# Designing a minibinder against a DUF3592 domain-containing protein

The target is a DUF3592 domain-containing protein.

Target sequence: MAGIFLVDSIRLWLHRRNRQKKLQLAQSWPVIAAEVNHWAVVQADEEANAFGVPFQIEAGFHFRLNGEYYGGYFRSVALAGGEAERLAKGTPIVNVRYNPANPDAVAVLAEDNTSSLPFKVFSS

Starting binder sequence: DEEEEEEAREYFHEIQKLYIKAKRSSKSDDDLEKAKEIYKKGRKAINAGDKDKVEEFLKQFEKLISQ

Predicted complex (target, then binder):
């Protein structure tokens, strides 16, 4: 019985640790301005949600390197539903870091997007 | 040309939407890795202009989401 509860806790800890490790590596990655494709208001992930409050803005983006498409998605910090709906507007540019050796590896950091978005990014 | 490039953009947009759906519906780390592999292969097929492979990977995403 105790092992079942530990598996769920370990899974969350591993997701957090993997995100933190990627963000450390991404500190050295180049930054590119990416085009946001679309927005949605979604229910917050476990990592973003301290007490079931409540939503994140989620957006897909793309950029091109040497004629090839690359992309990903990012999310805001957790927001109340009315706030998330109010802020999810426009088709802005998002600043994205990418691993030049493997541009499938991308990161979107709050520190790179303080003035370009109407909400704070959940770095990932 | 312009039509071909617009089609590639539409495919890329669609594969990103499916990838996000697959991540949301994922029940295991195994399913997440499958979704990531299909996304990478699909993106490469889009960049290569291989429409038959793109359609194949879109079907694989739908199967993964629906399981």
């Amino acid at each position: 019985m105790a092992g079942i509860f530990l598996v769920d806790s370990i899974r969350l800890w591993l997701h957090r640790r993997n995100r933190q490790k990627k963000l450390q590596l991404a500190q050295s990655w180049p930054v590119i301005a990416a085009e946001v494709n679309h927005w949605a208001v979604v229910q917050a992930d476990e990592e973003a949600n301290a007490f079931g409050v409540p939503f994140q803005i989620e957006a897909g983006f793309h950029f091109r390197l040497n004629g090839e498409y690359y992309g990903g998605y990012f999310r805001s910090v957790a927001l109340a539903g009315g706030e998330a709906e109010r802020l999810a507007k426009g088709t802005p540019i998002v600043n994205v870091r990418y691993n030049p050796a493997n541009p499938d590896a991308v990161a979107v950091l709050a520190e790179d997007n303080t003035s370009s978005l109407p909400f704070k990014v959940f770095s990932s | 040309d312009e039509e071909e490039e617009e089609e590639a953009r539409e495919y890329f947009h669609e594969i990103q939407k499916l990838y996000i759906k697959a991540k949301r519906s994922s029940k295991s780390d195994d399913d997440l890795e499958k979704a990531k592999e299909i996304y990478k292969k699909g993106r490469k097929a889009i960049n290569a202009g291989d429409k038959d492979k793109v359609e194949e990977f879109l079907k694989q995403f739908e199967k993964l989401i629906s399981q």

All structures and binding outcomes below are computed predictions, and none has been measured.

## 1. Binder position 9

The mutation p.Arg9Met, in the binder's first helix, leaves computed binding about the same. Arg9 packs against Tyr69 on a target strand and hydrogen bonds to it. Methionine gives up that bond but touches both Tyr69 and target His62, so nonpolar contact may be an even trade. The starting design remains the parent, on which the next variant is built.

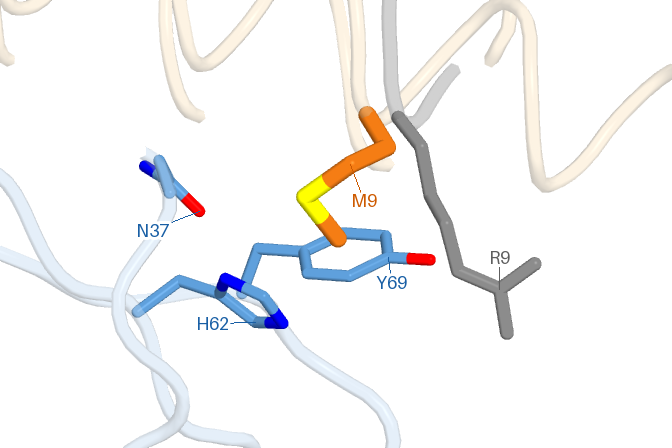
The p.Arg9Met site, with the old side chain in gray, the new one in orange and target Asn37, His62 and Tyr69 in blue. Dashes in these pictures mark polar contacts in a single prediction; some don't hold up in repeat predictions, and the text doesn't count them.

## 2. Binder positions 5, 24 and 32

With p.Glu5Lys/p.Arg24Lys/p.Leu32Arg, predicted binding hardly changes. Lys5 replaces a salt bridge to target Arg64 with a pairing of like charges. Lys24 keeps the bridge to target Glu58 but lies near target Arg75, while Arg32, in the second helix, approaches target Arg11. A new bridge from binder Arg9 to target Glu35 may offset some repulsion. The parent stays.

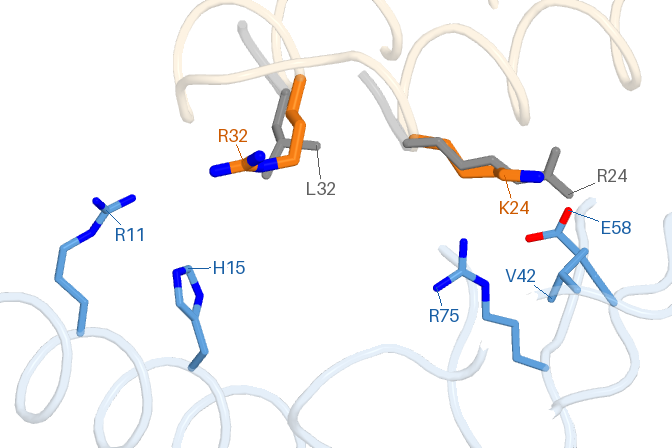
The p.Arg24Lys and p.Leu32Arg sites with target Arg11, Glu58 and Arg75.

## 3. Binder position 16

The p.Gln16Glu variant is predicted to bind worse and is discarded. In the parent, Gln16 hydrogen bonds to target Asn37 and to the backbone of target Phe61 and Gly72. The variant cannot be placed reliably on the target. Glutamate has nearly the shape of glutamine, but it is charged and cannot donate hydrogen bonds, which probably suits these backbone partners poorly.

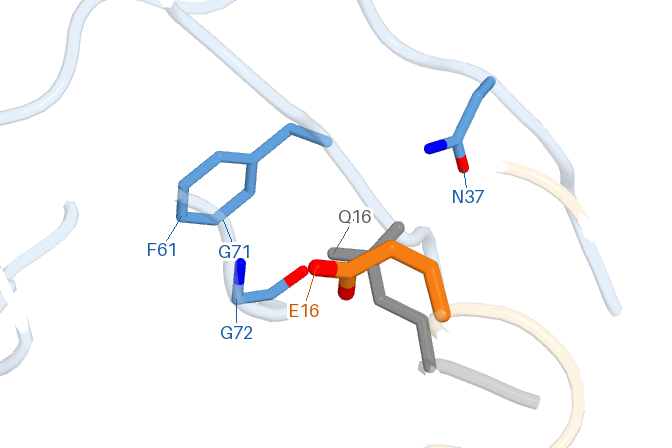
The p.Gln16Glu site with target Asn37, Phe61 and Gly72.

## 4. Binder positions 16 and 43

The pair p.Gln16Tyr/p.Arg43Tyr is predicted to weaken binding. It removes the Gln16 amide together with Arg43, which reaches from the second helix to lie against target Tyr69 and Tyr70 and form a salt bridge with Asp104 in a target loop. Tyrosine offers neither an amide nor a positive charge. No dependable binding arrangement emerges, and either mutation could be responsible. The parent is retained.

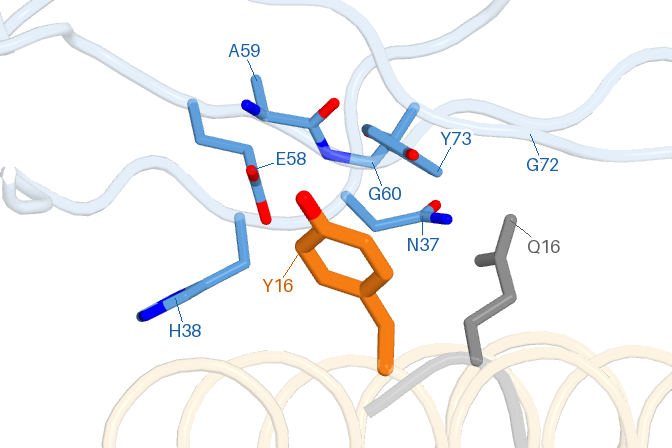
The p.Gln16Tyr site with target Asn37, His38, Gly72 and Tyr73.

## 5. Binder position 40

Computed binding holds roughly steady with p.Lys40Met. Lys40, in the second helix, only grazes target Asp104, whereas methionine rests against it. Elsewhere, binder Arg9 gains a bridge to target Glu35 and binder His13 loses contact with target His38. The charge at position 40 seems to contribute little, and the mutation is not kept.

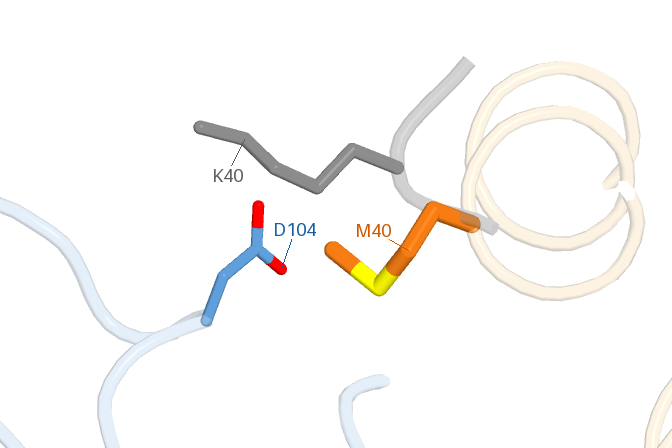
The p.Lys40Met site with target Asp104.

## 6. Binder positions 9, 20 and 24

The p.Arg9Lys/p.Ile20Met/p.Arg24Tyr variant is predicted to bind about as well as the parent. Lys9 forms a salt bridge with target Glu35 and stays against Tyr69. Met20 extends isoleucine's contact with target Tyr73 to His38 and Glu58. Tyr24 exchanges the bridge to target Glu58 for hydrogen bonds to Glu58 and Arg75, and also touches Val42.

Binder Lys23 picks up a bridge to target Glu58, but binder Gln16 loses its bond to target Gly72. Gains and losses may cancel, and the parent is unchanged.

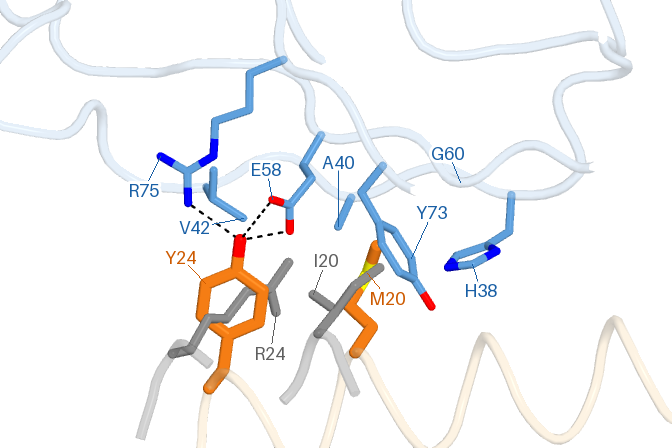
The p.Ile20Met and p.Arg24Tyr sites with target His38, Val42, Glu58, Tyr73 and Arg75.

## 7. Binder position 17

The conservative mutation p.Lys17Arg makes little difference to predicted binding. Lysine lies against target His38, which arginine only brushes, and the bridge from binder Arg9 to target Glu35 appears again. Close contact with His38 may therefore be dispensable. Lys17 stays in the parent.

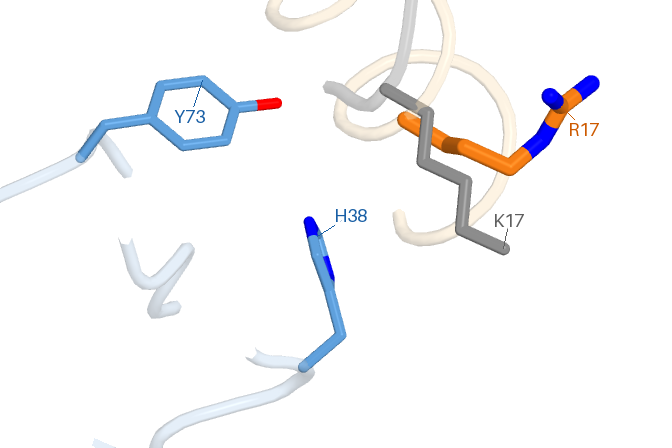
The p.Lys17Arg site with target His38 and Tyr73.

## 8. Binder positions 12 and 13

For p.Phe12Tyr/p.His13Arg, computed binding is essentially level. Phe12 sits on a patch formed by target His62, Tyr69, Tyr70 and Gly71. Tyrosine preserves most of this packing and hydrogen bonds to the Gly71 backbone. Arg13 gives up histidine's contact with target His38 but bonds to the backbone of Asn37. The new bonds may only repay the cost of shielding polar groups from water. Neither mutation is carried forward.

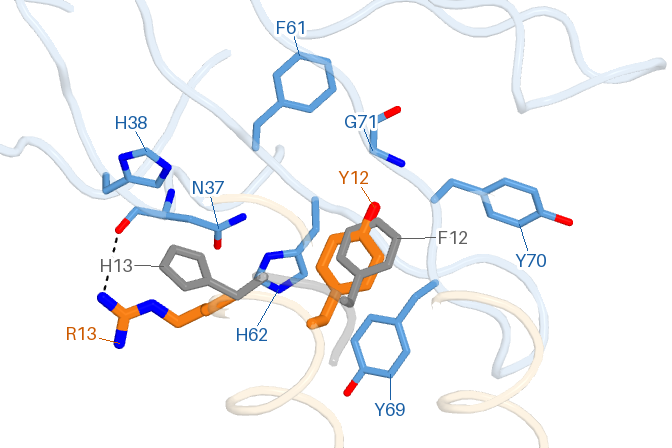
The p.Phe12Tyr and p.His13Arg sites with target Asn37, His62, Tyr69 and Gly71.

## 9. Binder positions 9, 17 and 29

Introducing p.Arg9Phe/p.Lys17Leu/p.Asp29Thr has no clear effect on predicted binding. Like methionine before it, Phe9 trades the hydrogen bond to target Tyr69 for packing against His62 as well as Tyr69. Leu17 keeps the contact with target His38, and neither residue at position 29 engages the target consistently. Positions 9 and 17 appear to accept nonpolar side chains. The parent stands.

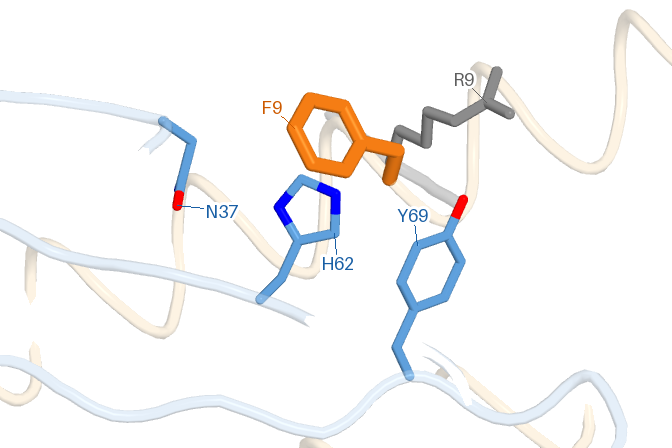
The p.Arg9Phe site with target Asn37, His62 and Tyr69.

## 10. Binder positions 12, 32 and 43

The combination p.Phe12Ile/p.Leu32Val/p.Arg43Lys leaves computed binding much as it was. Ile12 still touches target His62 and Tyr69 but no longer reaches Tyr70 or Gly71. Lys43 keeps the bridge to target Asp104 without arginine's packing on the tyrosines, and position 32 makes no lasting contact. The contacts do not explain why less packing costs so little, though the surviving ones may be sufficient. The variant is set aside.

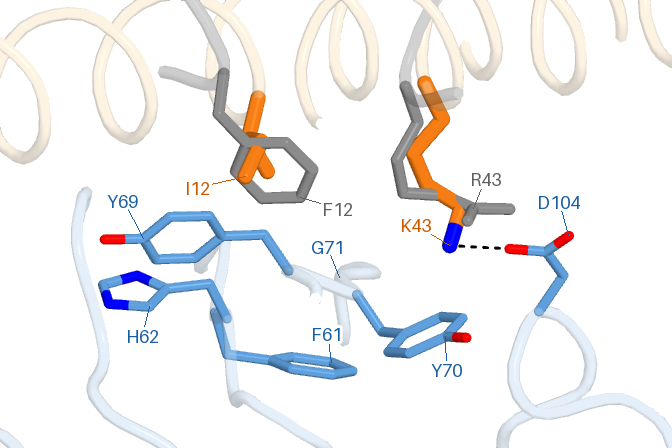
The p.Phe12Ile and p.Arg43Lys sites with target His62, Tyr69, Tyr70 and Asp104.

## 11. Binder positions 9 and 47

With p.Arg9Ser/p.Asn47Leu, computed binding goes down. In the parent, Asn47 of the second helix touches target Glu68 and hydrogen bonds to the Tyr69 backbone. Leucine cannot make that bond, and serine is probably too short to cover the Tyr69 ring as Arg9 does. The modelled complex is too uncertain to confirm either explanation, and the pair is dropped.

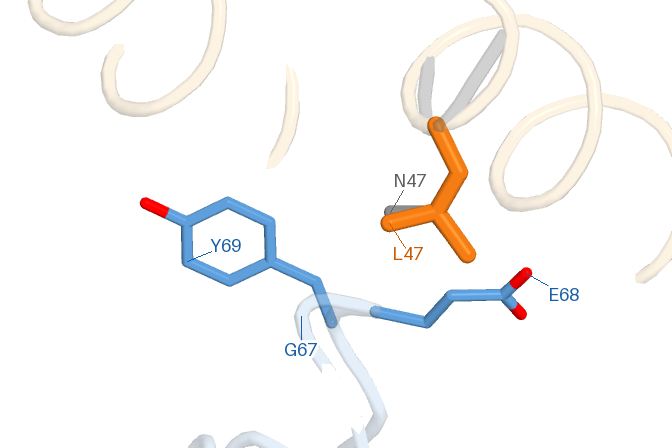
The p.Asn47Leu site with target Gly67, Glu68 and Tyr69, with the variant superimposed on the parent's pose.

## 12. Binder positions 9 and 16

The p.Arg9Lys/p.Gln16Asn variant is predicted to bind far better. Lys9 loses the hydrogen bond to target Tyr69 but forms a salt bridge with Glu35 and packs against His62 and Tyr69. Asn16 keeps the bonds to the backbone of target Phe61 and Gly72, though not the one to Asn37. Binder His13 leaves target His38 and gains a hydrogen bond to His62.

The shorter amide may let the helix sit more snugly. However, Lys9 has also appeared in a neutral combination and neither mutation is tested alone, so the gain belongs to the pair. This variant becomes the parent.

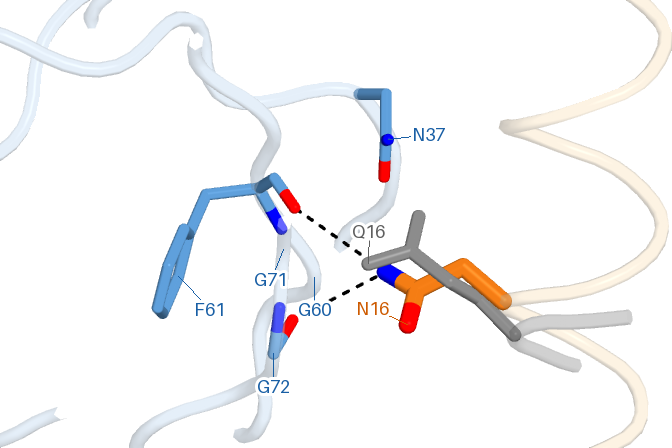
The p.Gln16Asn site with target Asn37, Phe61 and Gly72.

## 13. Binder position 13

On the new parent, p.His13Ile is predicted to strengthen binding. His13 touches and hydrogen bonds to target Asn37 and His62, while isoleucine simply packs against Asn37. The contacts alone do not account for the gain. Isoleucine may cover this spot at a lower cost in shedding water than a polar ring does. The mutation is carried forward.

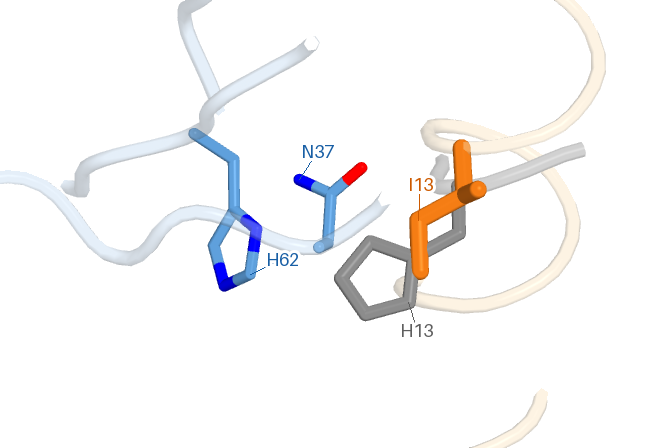
The p.His13Ile site with target Asn37 and His62.

## 14. Binder positions 8, 19 and 23

Computed binding goes up with p.Ala8Arg/p.Tyr19Trp/p.Lys23Val, all in the first helix. Tyr19 has no consistent target contact, but the larger tryptophan reaches target Gly72 and Tyr73. Val23 maintains lysine's contact with Tyr73. Arg8 replaces an alanine that skims target Tyr69, bringing a positive charge near target Arg64.

Binder Glu5 now packs against and bonds to target Tyr69, and binder Asn16 gains a bond to target Asn37. These additions plausibly outweigh any repulsion, but no single mutation can be credited. All three enter the parent.

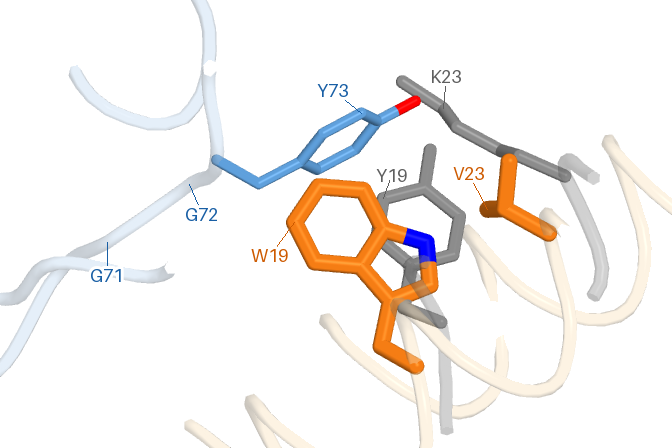
The p.Tyr19Trp and p.Lys23Val sites with target Gly71, Gly72 and Tyr73.

## 15. Binder positions 12, 13 and 17

The p.Phe12Val/p.Ile13Ala/p.Lys17Tyr variant is predicted to bind far worse. Val12 loses target Tyr70 and Gly71, Ala13 loses the contact that Ile13 makes with target His62 in this parent, and Tyr17 only skirts target His38. Despite small packing gains elsewhere, binder Asn16 loses its bonds to target Asn37 and Gly72, and binder Arg43 leaves target Tyr69.

Ile12 gave up the same contacts as Val12 with little predicted effect, so shrinking neighboring side chains together may be what unsettles the interface. The parent is kept.

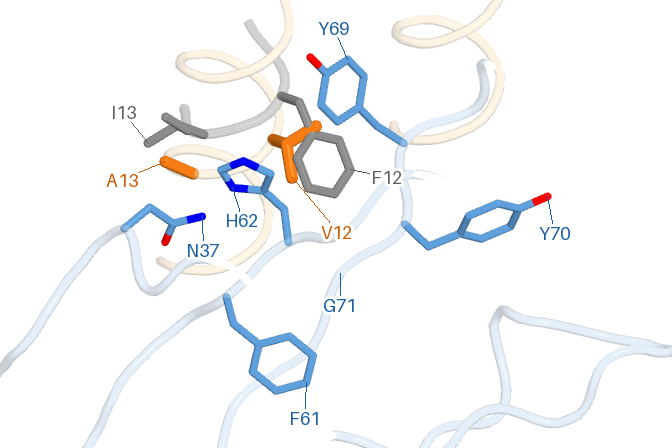
The p.Phe12Val and p.Ile13Ala sites with target Asn37, His62, Tyr69, Tyr70 and Gly71.

## 16. Binder positions 9 and 43

The mutations p.Lys9Thr/p.Arg43Trp are predicted to weaken binding greatly. Thr9 makes no stable contact, forfeiting lysine's bridge to target Glu35 and its packing on Tyr69. In this parent, Arg43 bridges to target Glu68 and Asp104 and lies against Tyr69 and Tyr70. The variant docks differently, with Trp43 against target His38, Ala40 and Glu58. Losing charged anchors on both helices may cause the shift, although their effects cannot be separated. Neither mutation is adopted.

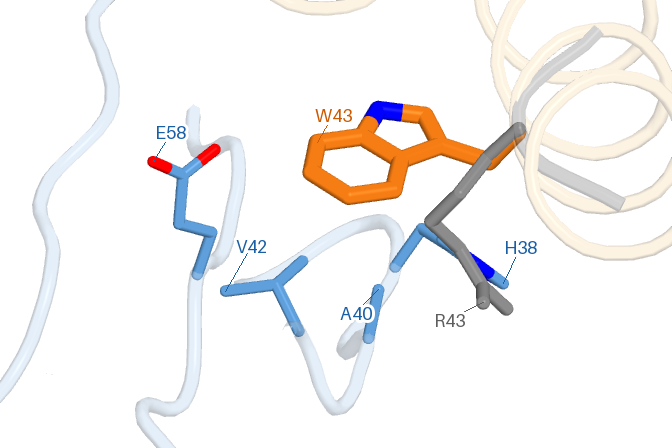
The p.Arg43Trp site with target His38, Ala40, Val42 and Glu58, with the parent binder superimposed on the new pose.

## The final design and what the target favors

The best design is variant 14, which carries p.Ala8Arg/p.Arg9Lys/p.His13Ile/p.Gln16Asn/p.Tyr19Trp/p.Lys23Val. It is predicted to bind far better than the starting design, and its interface is modelled with confidence.

Final binder sequence: DEEEEEERKEYFIEINKLWIKAVRSSKSDDDLEKAKEIYKKGRKAINAGDKDKVEEFLKQFEKLISQ

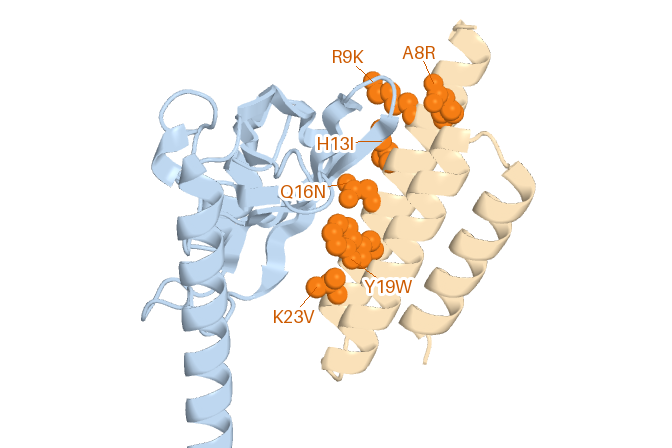
The final complex, with the target in pale blue, the binder in pale orange and side chains that differ from the start as orange spheres.

The predictions favor a first helix laid across the target's strands, with an amide at position 16 bonding to the backbone of target Phe61 and Gly72. Asparagine fills this role in the best design, alongside Lys9, which bridges to target Glu35. Nonpolar side chains surround the amide: Phe12 on the target's His62 and Tyr69 patch, Ile13 against Asn37, and Trp19, Ile20 and Val23 around Tyr73.

On the second helix, the predictions favor a positive residue at position 43 facing target Asp104, and they support keeping Asn47 bonded to the target Tyr69 backbone. Binder positions 5, 24, 32 and 40 appear more tolerant.

The clearest thing to avoid is glutamate at position 16. Predicted binding also falls with tyrosine there, a short polar residue at 9, an aromatic residue at 43, leucine at 47, or small residues at both 12 and 13, though each of these is seen only in combination with other mutations.